A tyrosine ringed by charged side chains marks the site on the target, a PepSY domain-containing protein from Rhodobacterales. The surrounding strands and loops carry many glutamates and aspartates, mixed with lysines and arginines. The binder is an antibody Fv. Nothing here is measured in a lab: the structures and the effect of every edit are computed predictions.

Target sequence: MLKRSVQILALATLIPVAALASSDKPSPDVEAKIRATLTEQGYEVRKVEKEDGEYEAYALKDGQKLEIYMNDKMEIIRIEED

Starting design: VH: QVQLQESGPGLVAPSQSLSITCTVSGFPLIHYTVNWVRQPPGKGLEWLGMIFKRGRTAYNSALKSRLSISKDNSKSQVFLKMNSLHTDDTARYYCAREKRRHLRYWGQGTTVTVSS VL: DIVLTQSPASLSASVGETVTITCRASGNIWDYLAWYQQKQGKSPQLLVYYADFMVDGVPSRFSGSGSGTQYSLKINSLQPDDFGSYYCQHTNGGKTFGGGTKLEIK

Predicted complex (target, then binder):
């Protein structure tokens, strides 16, 4: 029976500069603020993302699927219907 | 209607460079990330890289030294260039548009054969 | 770089059976995992994103599950239209694909 303790690897290595596509996640604090702000505005938030310095929220409102883009000041810069 | 279409050279000699154009319609490139993926005959999918909506790029680390991705937002075109081709680079090449980090919309792909 | 180990590499099953395809990541990928179906001669089609979010129009017999380093695609009551190849993909950072699973109906 083989055990795989694989928790180490990819973390430590020199992350290539081009790997700024690497695992961006919003911090828990920022995600909580985004969720609270959008919930207060009537959105049902399904997922919060951070990619290339922008925040994206997948949300529902009135049965409509929406993608909400926000800047680093957490201002909505674009809303797109799915 | 979101569409992507790849156009490439078909046949290329080893050691030369490959250039493929992805022409998109139904969305503006300034709002979406586009990825490049290839598939050698009878084999699996291999991610090559992407260009973010604002022009920053990221590449497969194993291929990074040979790849360049760029775009022209006004022409709705994304470009893939690969240098120093090997016969192992024979594949169908796809461009695909992201939605929520996953590849929702794919082109039909273009086959590139690297052969002398 | 995250490595995805997909199993089995190939699978034969009868119409009406339930199958499960697995994708194991070399490190925690925090549900950033997609599943694609590719039929012979066609482009890949997205089935699942964020590990268990279903794309609109995908039959309800498909479902994704998992967390951390272990993810699965389950297909209940296989139909003839389900044969083809299936790929998982890590969708954060380097966009690594699994090696694929070829599903043959019979």
């Amino acid at each position: 029976m083989l055990k795989r303790s694989v928790q180490i690897l990819a973390l430590a290595t020199l992350i290539p500069v081009a790997a700024l596509a690497s695992s961006d996640k919003p911090s828990p604090d920022v995600e909580a603020k985004i969720r609270a702000t959008l919930t207060e505005q009537g959105y049902e938030v399904r997922k919060v993302e951070k990619e290339d310095g922008e925040y994206e929220a997948y949300a529902l409102k009135d049965g409509q699927k929406l993608e909400i883009y926000m800047n680093d000041k957490m201002e909505i810069i674009r809303i797109e219907e799915d | 209607q979101v569409q992507l279409q790849e156009s490439g050279p078909g046949l290329v000699a080893p050691s030369q460079s490959l250039s493929i154009t992805c022409t998109v319609s139904g969305f503006p490139l300034i709002h979406y990330t586009v990825n490049w993926v290839r598939q050698p005959p009878g084999k699996g999918l291999e991610w090559l890289g992407m260009i973010f909506k604002r022009g920053r790029t990221a590449y497969n680390s194993a291929l990074k030294s040979r790849l360049s991705i760029s775009k022209d937002n006004s022409k709705s075109q994304v470009f893939l260039k690969m240098n120093s081709l090997h016969t192992d680079d024979t594949a169908r090449y796809y461009c695909a548009r992201e939605k929520r980090r996953h590849l929702r919309y794919w082109g039909q792909g273009t086959t590139v054969t690297v052969s002398s | 770089d995250i490595v995805l180990t997909q199993s089995p590499a190939s699978l034969s099953a009868s119409v009406g059976e339930t199958v499960t395809i697995t994708c194991r990541a070399s490190g925690n990928i925090w549900d950033y995992l997609a599943w694609y179906q590719q039929k012979q001669g066609k482009s890949p089609q997205l089935l699942v994103y964020y590990a268990d979010f279903m794309v609109d129009g995908v039959p309800s017999r498909f479902s994704g599950s998992g967390s951390g380093t272990q993810y699965s695609l389950k297909i209940n009551s296989l139909q003839p239209d389900d044969f083809g190849s299936y790929y998982c993909q890590h969708t954060n950072g380097g966009k690594t694909f699994g090696g694929g699973t070829k599903l043959e109906i019979k």

Numbering runs sequentially along each chain, with no antibody scheme applied. Binder residues are marked VH or VL, and unmarked residues belong to the target. Each mutant is compared with the parent sequence, meaning the best design up to that point.

The mutant VH Thr33→Phe is classified by the prediction as strongly affinity-reducing. The small CDR-H1 threonine only grazes Glu51, and with phenylalanine there is no reliable model of the complex to read contacts from. A bulky, nonpolar ring may simply not fit beside this carboxylate. The starting design remains the parent sequence.

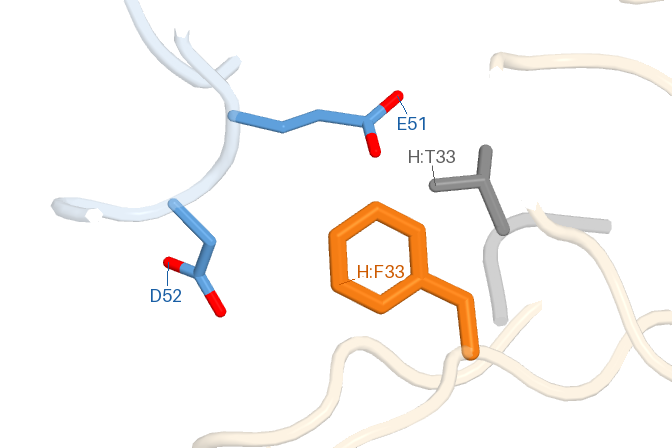
VH Thr33→Phe near Glu51 and Asp52, with the old side chain in gray, the new one in orange and target residues in blue. Dashes in these pictures mark polar contacts in a single prediction; the text follows the consensus of the predictions, so the two can differ.

Once VH Lys99→Met is made, the binder is expected to grip the target more loosely than the parent sequence does. The CDR-H3 lysine forms a salt bridge with Asp82, the target's last residue. Methionine has similar reach but no charge, so it merely rests against Asp82, and the binder shifts on the target. The lost charge pairing is the likely cost, and lysine stays.

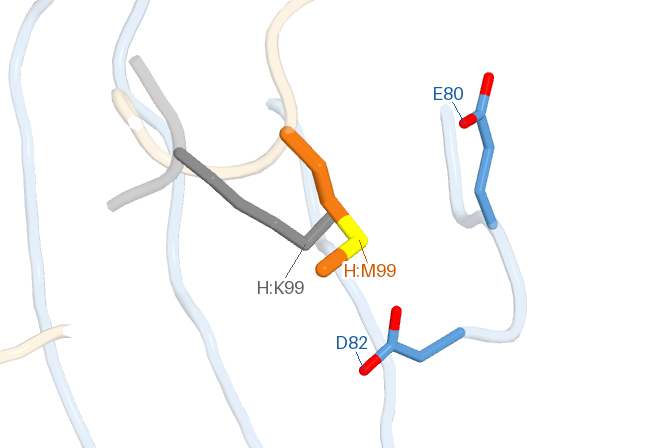
VH Lys99→Met, shown with Glu80 and Asp82.

Assuming the binder acquires VL Phe53→Tyr, the complex is predicted to be about as stable as before. Either ring at this CDR-L2 position lies against Arg46 and Tyr58. Tyrosine adds a hydrogen bond to the Arg46 backbone, which may do little more than replace one with water. The edit is not adopted here.

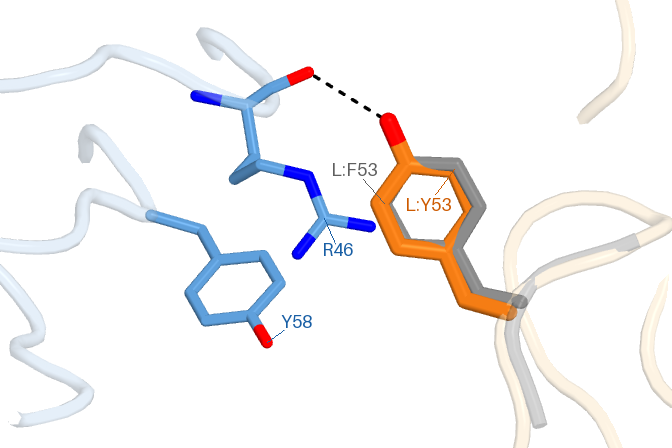
VL Phe53→Tyr beside Arg46 and Tyr58.

The binder with VL Tyr32→Arg is predicted to bind the target more avidly than the parent sequence. In CDR-L1, the tyrosine contacts Lys25, Lys47 and Glu49 and hydrogen-bonds to Glu49. Arginine instead forms salt bridges with Asp24 and Glu49 and a hydrogen bond to the Asp24 backbone. The binder also resettles, pairing VH Lys99 with Glu67 and parting VL Phe53 from Tyr58, so the gain need not come from the new charge itself. The edit is carried forward.

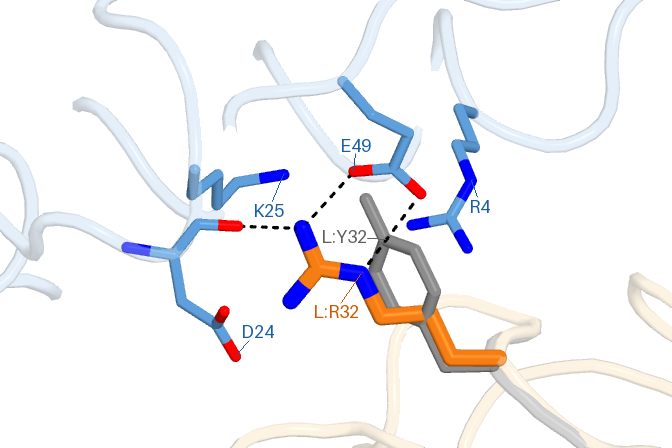
VL Tyr32→Arg with Arg4, Asp24, Lys25 and Glu49, the old binder laid onto the new pose.

The binder is changed by VL Asp52→Tyr + VL Asn92→His, and what follows for predicted binding is no net effect. The CDR-L2 aspartate has no lasting contact, and its replacement only brushes Lys47. In CDR-L3, histidine trades a glancing contact with Asp24 for packing against Ala21. The pose moves, bringing VH Trp47 against Val17 and VH Phe52 against Ile15 and Leu20. These contacts with the target's hydrophobic N-terminal stretch bring no evident benefit, and neither edit is kept.

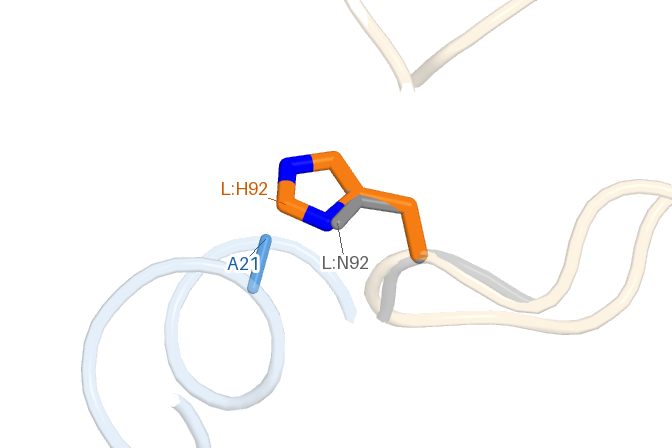
VL Asn92→His beside Ala21, the old binder laid onto the new pose.

VL Tyr50→Val probably leaves the binder holding the target far less tightly, according to the prediction. This CDR-L2 tyrosine spreads across Lys47, Glu49 and Tyr58 and hydrogen-bonds to Glu49. Valine maintains none of these contacts, presumably because it is too short to reach the strands. Tyrosine is retained.

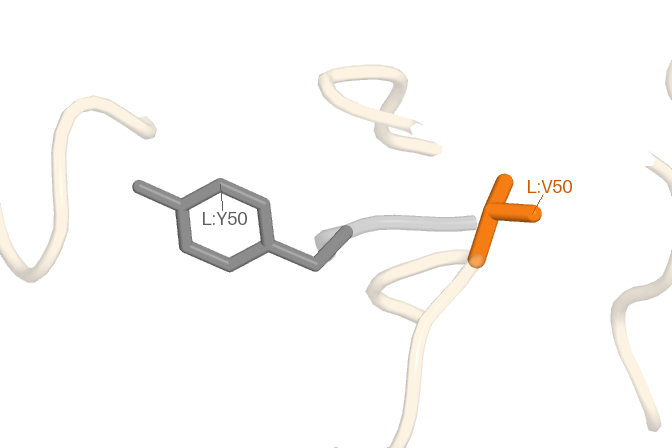
VL Tyr50→Val, the old binder laid onto the new pose, with no target residue near enough to draw.

The mutant VH His102→Ala is classified by the prediction as affinity-enhancing. Neither side chain at this CDR-H3 position makes a sustained contact with the target. Elsewhere, VL Phe53 returns to Tyr58 and VH Lys99 loses its salt bridge with Glu67. The contacts do not explain the gain, though a smaller residue might let the loop settle more easily. Alanine joins the parent sequence.

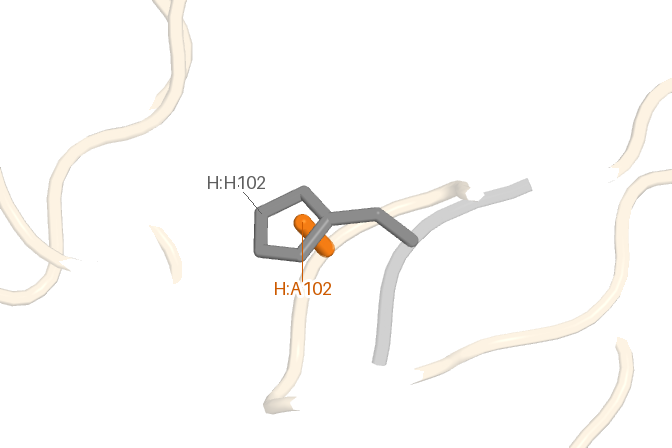
VH His102→Ala, with no target residue near enough to draw.

Once VH Tyr32→Arg is made, the modelled grip is looser than that of the parent sequence. The CDR-H1 tyrosine lies against Glu80 and hydrogen-bonds to both Arg78 and Glu80. Arginine forms salt bridges with Glu67 and Glu80 and a hydrogen bond to Tyr69, but VH Lys99 loses its pairing with Glu80, and backbone hydrogen bonds from VL Trp30 to Lys47 and VL Met54 to Lys65 disappear. The new charge may compete for acids that CDR-H3 already uses. The edit is dropped.

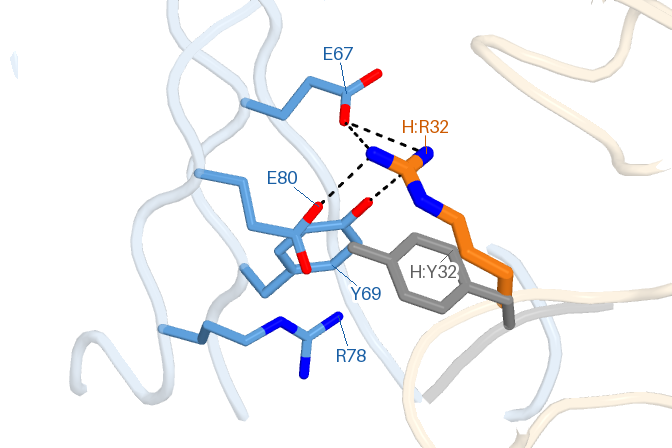
VH Tyr32→Arg among Glu67, Tyr69, Arg78 and Glu80.

Assuming the binder acquires VL Asp31→Phe, the complex is expected to be far less stable. The CDR-L1 aspartate makes only marginal contact with Lys47, and the mutant cannot be placed on the target with confidence. So light a contact hardly explains so large a loss. The negative charge may help near the lysine, or the ring may crowd the loop. Aspartate stays.

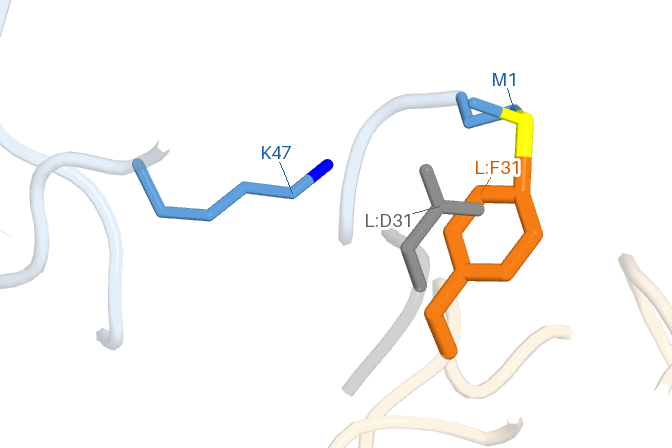
VL Asp31→Phe, shown with Met1 and Lys47.

The binder with VH Tyr32→Asn is predicted to bind less avidly than the parent sequence. Asparagine is polar but much shorter, and it keeps none of the tyrosine's contacts with Arg78 and Glu80. The neighboring VH His31 also loses its backbone hydrogen bond to Arg78, while VH Lys99 gives up Asp82 and pairs with Glu67. A loosened CDR-H1 may contribute, and the edit is discarded.

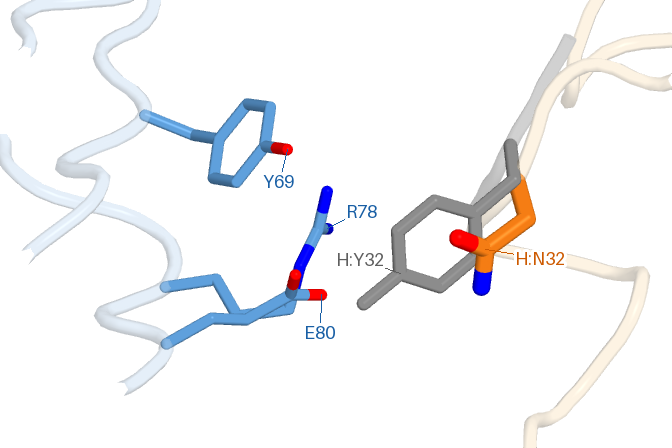
VH Tyr32→Asn near Tyr69, Arg78 and Glu80.

The binder is changed by VH Tyr32→Ser + VL Phe53→Tyr, with no net effect on computed binding. Like asparagine, serine lets go of Arg78 and Glu80. On the VL side, the new tyrosine adds Lys47 to its packing against Arg46 and Tyr58, VL Asp31 forms a salt bridge with Lys47, and VL Tyr49 engages Tyr58. These gains may offset a loss in VH, or serine may simply be better tolerated; the pair cannot settle which. The parent sequence is unchanged.

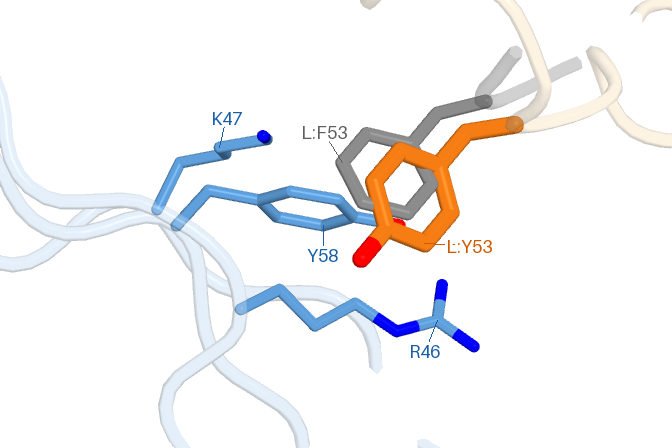
VL Phe53→Tyr with Arg46, Lys47 and Tyr58.

VH Glu98→Leu + VL Tyr50→Asn is expected to leave the binder holding the target far less tightly. In CDR-H3, leucine removes a negative charge close to Glu51 and only skims that residue. The VL asparagine hydrogen-bonds to Lys47 and still touches Tyr58, but no longer covers Glu49. Given the valine result, the missing tyrosine is the likelier cause, although the leucine is not tested alone. Both edits are dropped.

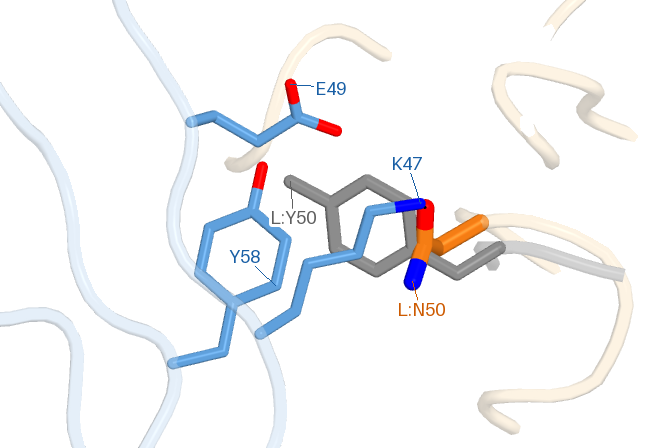
VL Tyr50→Asn beside Lys47, Glu49 and Tyr58.

The mutant VL Arg32→Val is classified by the prediction as affinity-neutral. Arginine here bonds to the Asp24 backbone, rests on Lys25 and forms a salt bridge with Glu49, whereas valine scarcely reaches Lys47 and Glu49. The arginine's contacts therefore look dispensable, and the earlier gain at this position may owe more to removing tyrosine than to adding charge. Arginine remains in the parent sequence.

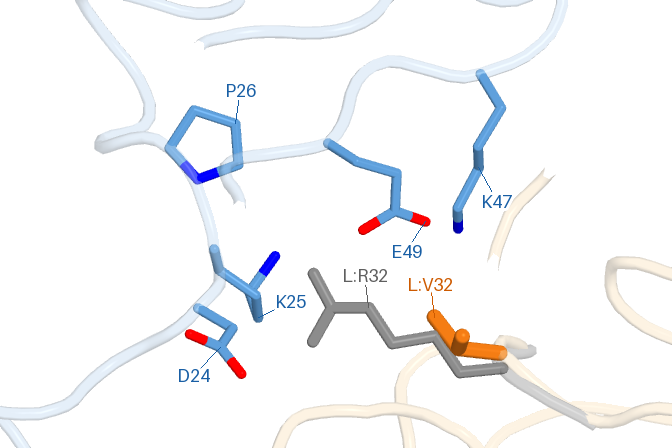
VL Arg32→Val among Asp24, Lys25, Pro26, Lys47 and Glu49.

Once VH Arg100→Lys is made, the binder is predicted to grip the target far more loosely than the parent sequence does. This CDR-H3 arginine lies against Tyr58, hydrogen-bonds to the Leu66 backbone and forms salt bridges with Glu67 and Asp82. Lysine keeps Tyr58 and Asp82, but loses the backbone bond and touches Glu67 without a salt bridge. VL contacts with Lys47, Tyr58 and Lys65 are lost as well. Since the charge is unchanged, the position seems to need the flat guanidinium group, which can donate hydrogen bonds in several directions. Arginine stays.

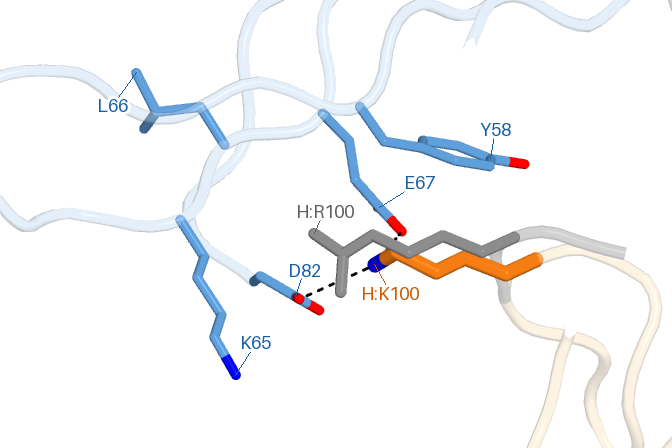
VH Arg100→Lys with Tyr58, Lys65, Leu66, Glu67 and Asp82.

Assuming the binder acquires VH Tyr32→Phe + VH Phe52→Ser, the modelled complex is less stable. The CDR-H1 ring still lies on Glu80 but, lacking its hydroxyl, no longer hydrogen-bonds to Arg78 or Glu80. In CDR-H2, serine replaces packing against Glu51 and Asp52 with a hydrogen bond to Asp52. VH Arg101 and VL Arg32 also release the Asp24 backbone. Either edit could be responsible, and neither is kept.

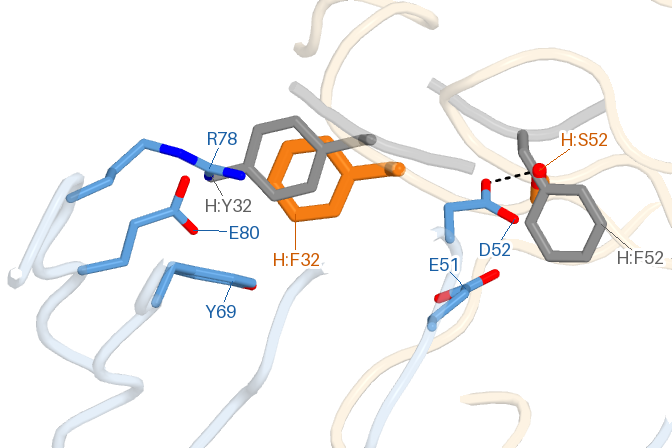
VH Tyr32→Phe + VH Phe52→Ser, shown with Glu51, Asp52, Tyr69, Arg78 and Glu80.

The binder with VH Lys53→Arg + VL Phe53→Tyr is expected to bind more avidly than the parent sequence. The CDR-H2 lysine pairs with Glu54, while arginine spans Glu51, Glu54 and Glu56, though it too sits near the positive Arg78. The VL tyrosine preserves the packing against Arg46 and Tyr58. VH Thr33 gains a hydrogen bond to Glu51, and VH Arg101 comes against Glu51 while losing its salt bridge with Glu49. The wider acidic pairing is a plausible source of the gain, since the VL edit alone is neutral in the starting design, but no mutant isolates the arginine. Both edits are carried forward.

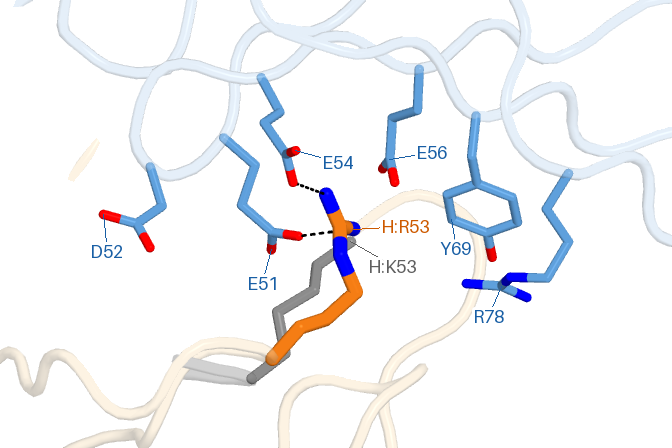
VH Lys53→Arg among Glu51, Asp52, Glu54, Glu56, Tyr69 and Arg78.

The binder is changed by VL Tyr49→Ser, and what follows for predicted binding is impairment. This framework tyrosine has no persistent target contact in the parent sequence, and serine has none either. Among other rearrangements, VL Asp31 loses its salt bridge with Lys47 while VH Lys99 gains one with Glu67. Direct contacts do not account for the result; the ring may support the adjacent loops. Tyrosine is retained.

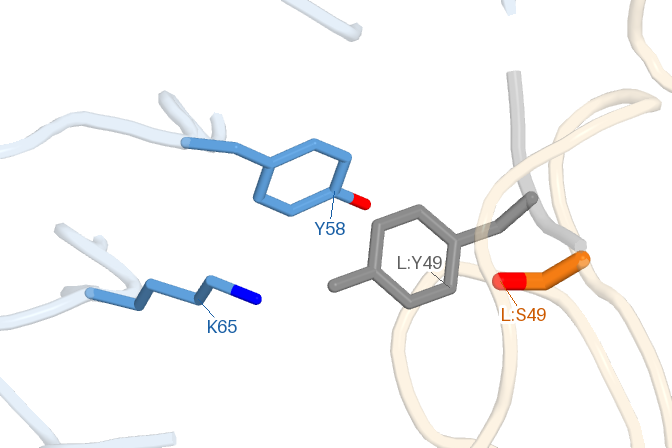
VL Tyr49→Ser, shown with Tyr58 and Lys65.

The best design overall carries VH Lys53→Arg + VH His102→Ala + VL Tyr32→Arg + VL Phe53→Tyr. It is predicted to bind far better than the starting design, and its interface is modelled with confidence.

Final design: VH: QVQLQESGPGLVAPSQSLSITCTVSGFPLIHYTVNWVRQPPGKGLEWLGMIFRRGRTAYNSALKSRLSISKDNSKSQVFLKMNSLHTDDTARYYCAREKRRALRYWGQGTTVTVSS VL: DIVLTQSPASLSASVGETVTITCRASGNIWDRLAWYQQKQGKSPQLLVYYADYMVDGVPSRFSGSGSGTQYSLKINSLQPDDFGSYYCQHTNGGKTFGGGTKLEIK

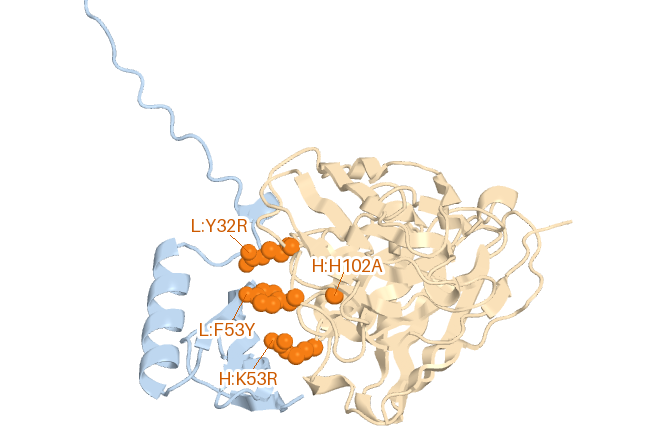
The whole final complex, with the target in pale blue, the binder in pale orange and side chains that differ from the start as orange spheres.

For this target, the predictions favor long, basic side chains on VH facing the acids. The clearest case is arginine at VH 100, across Tyr58, Glu67 and Asp82, where even lysine falls far short. Lysine at VH 99 supports it at Asp82. Arginine at VH 53, favored together with tyrosine at VL 53, serves Glu51, Glu54 and Glu56. VH Arg54, VH Arg56 and VH Arg101 make further salt bridges in the model, though no edit tests them.

Where the target mixes positive and negative residues, the predictions favor tyrosine: above all at VL 50, over Lys47, Glu49 and Tyr58, and less strictly at VH 32, by Arg78 and Glu80. They also prefer alanine to histidine at VH 102 and tyrosine to serine at VL 49, apparently for indirect reasons, while VL 32 accepts arginine or valine. They argue against phenylalanine at the lightly contacting VH 33 and VL 31, against shortening VL Tyr50, and against adding positive charge at VH 32, where nearby acids already have partners.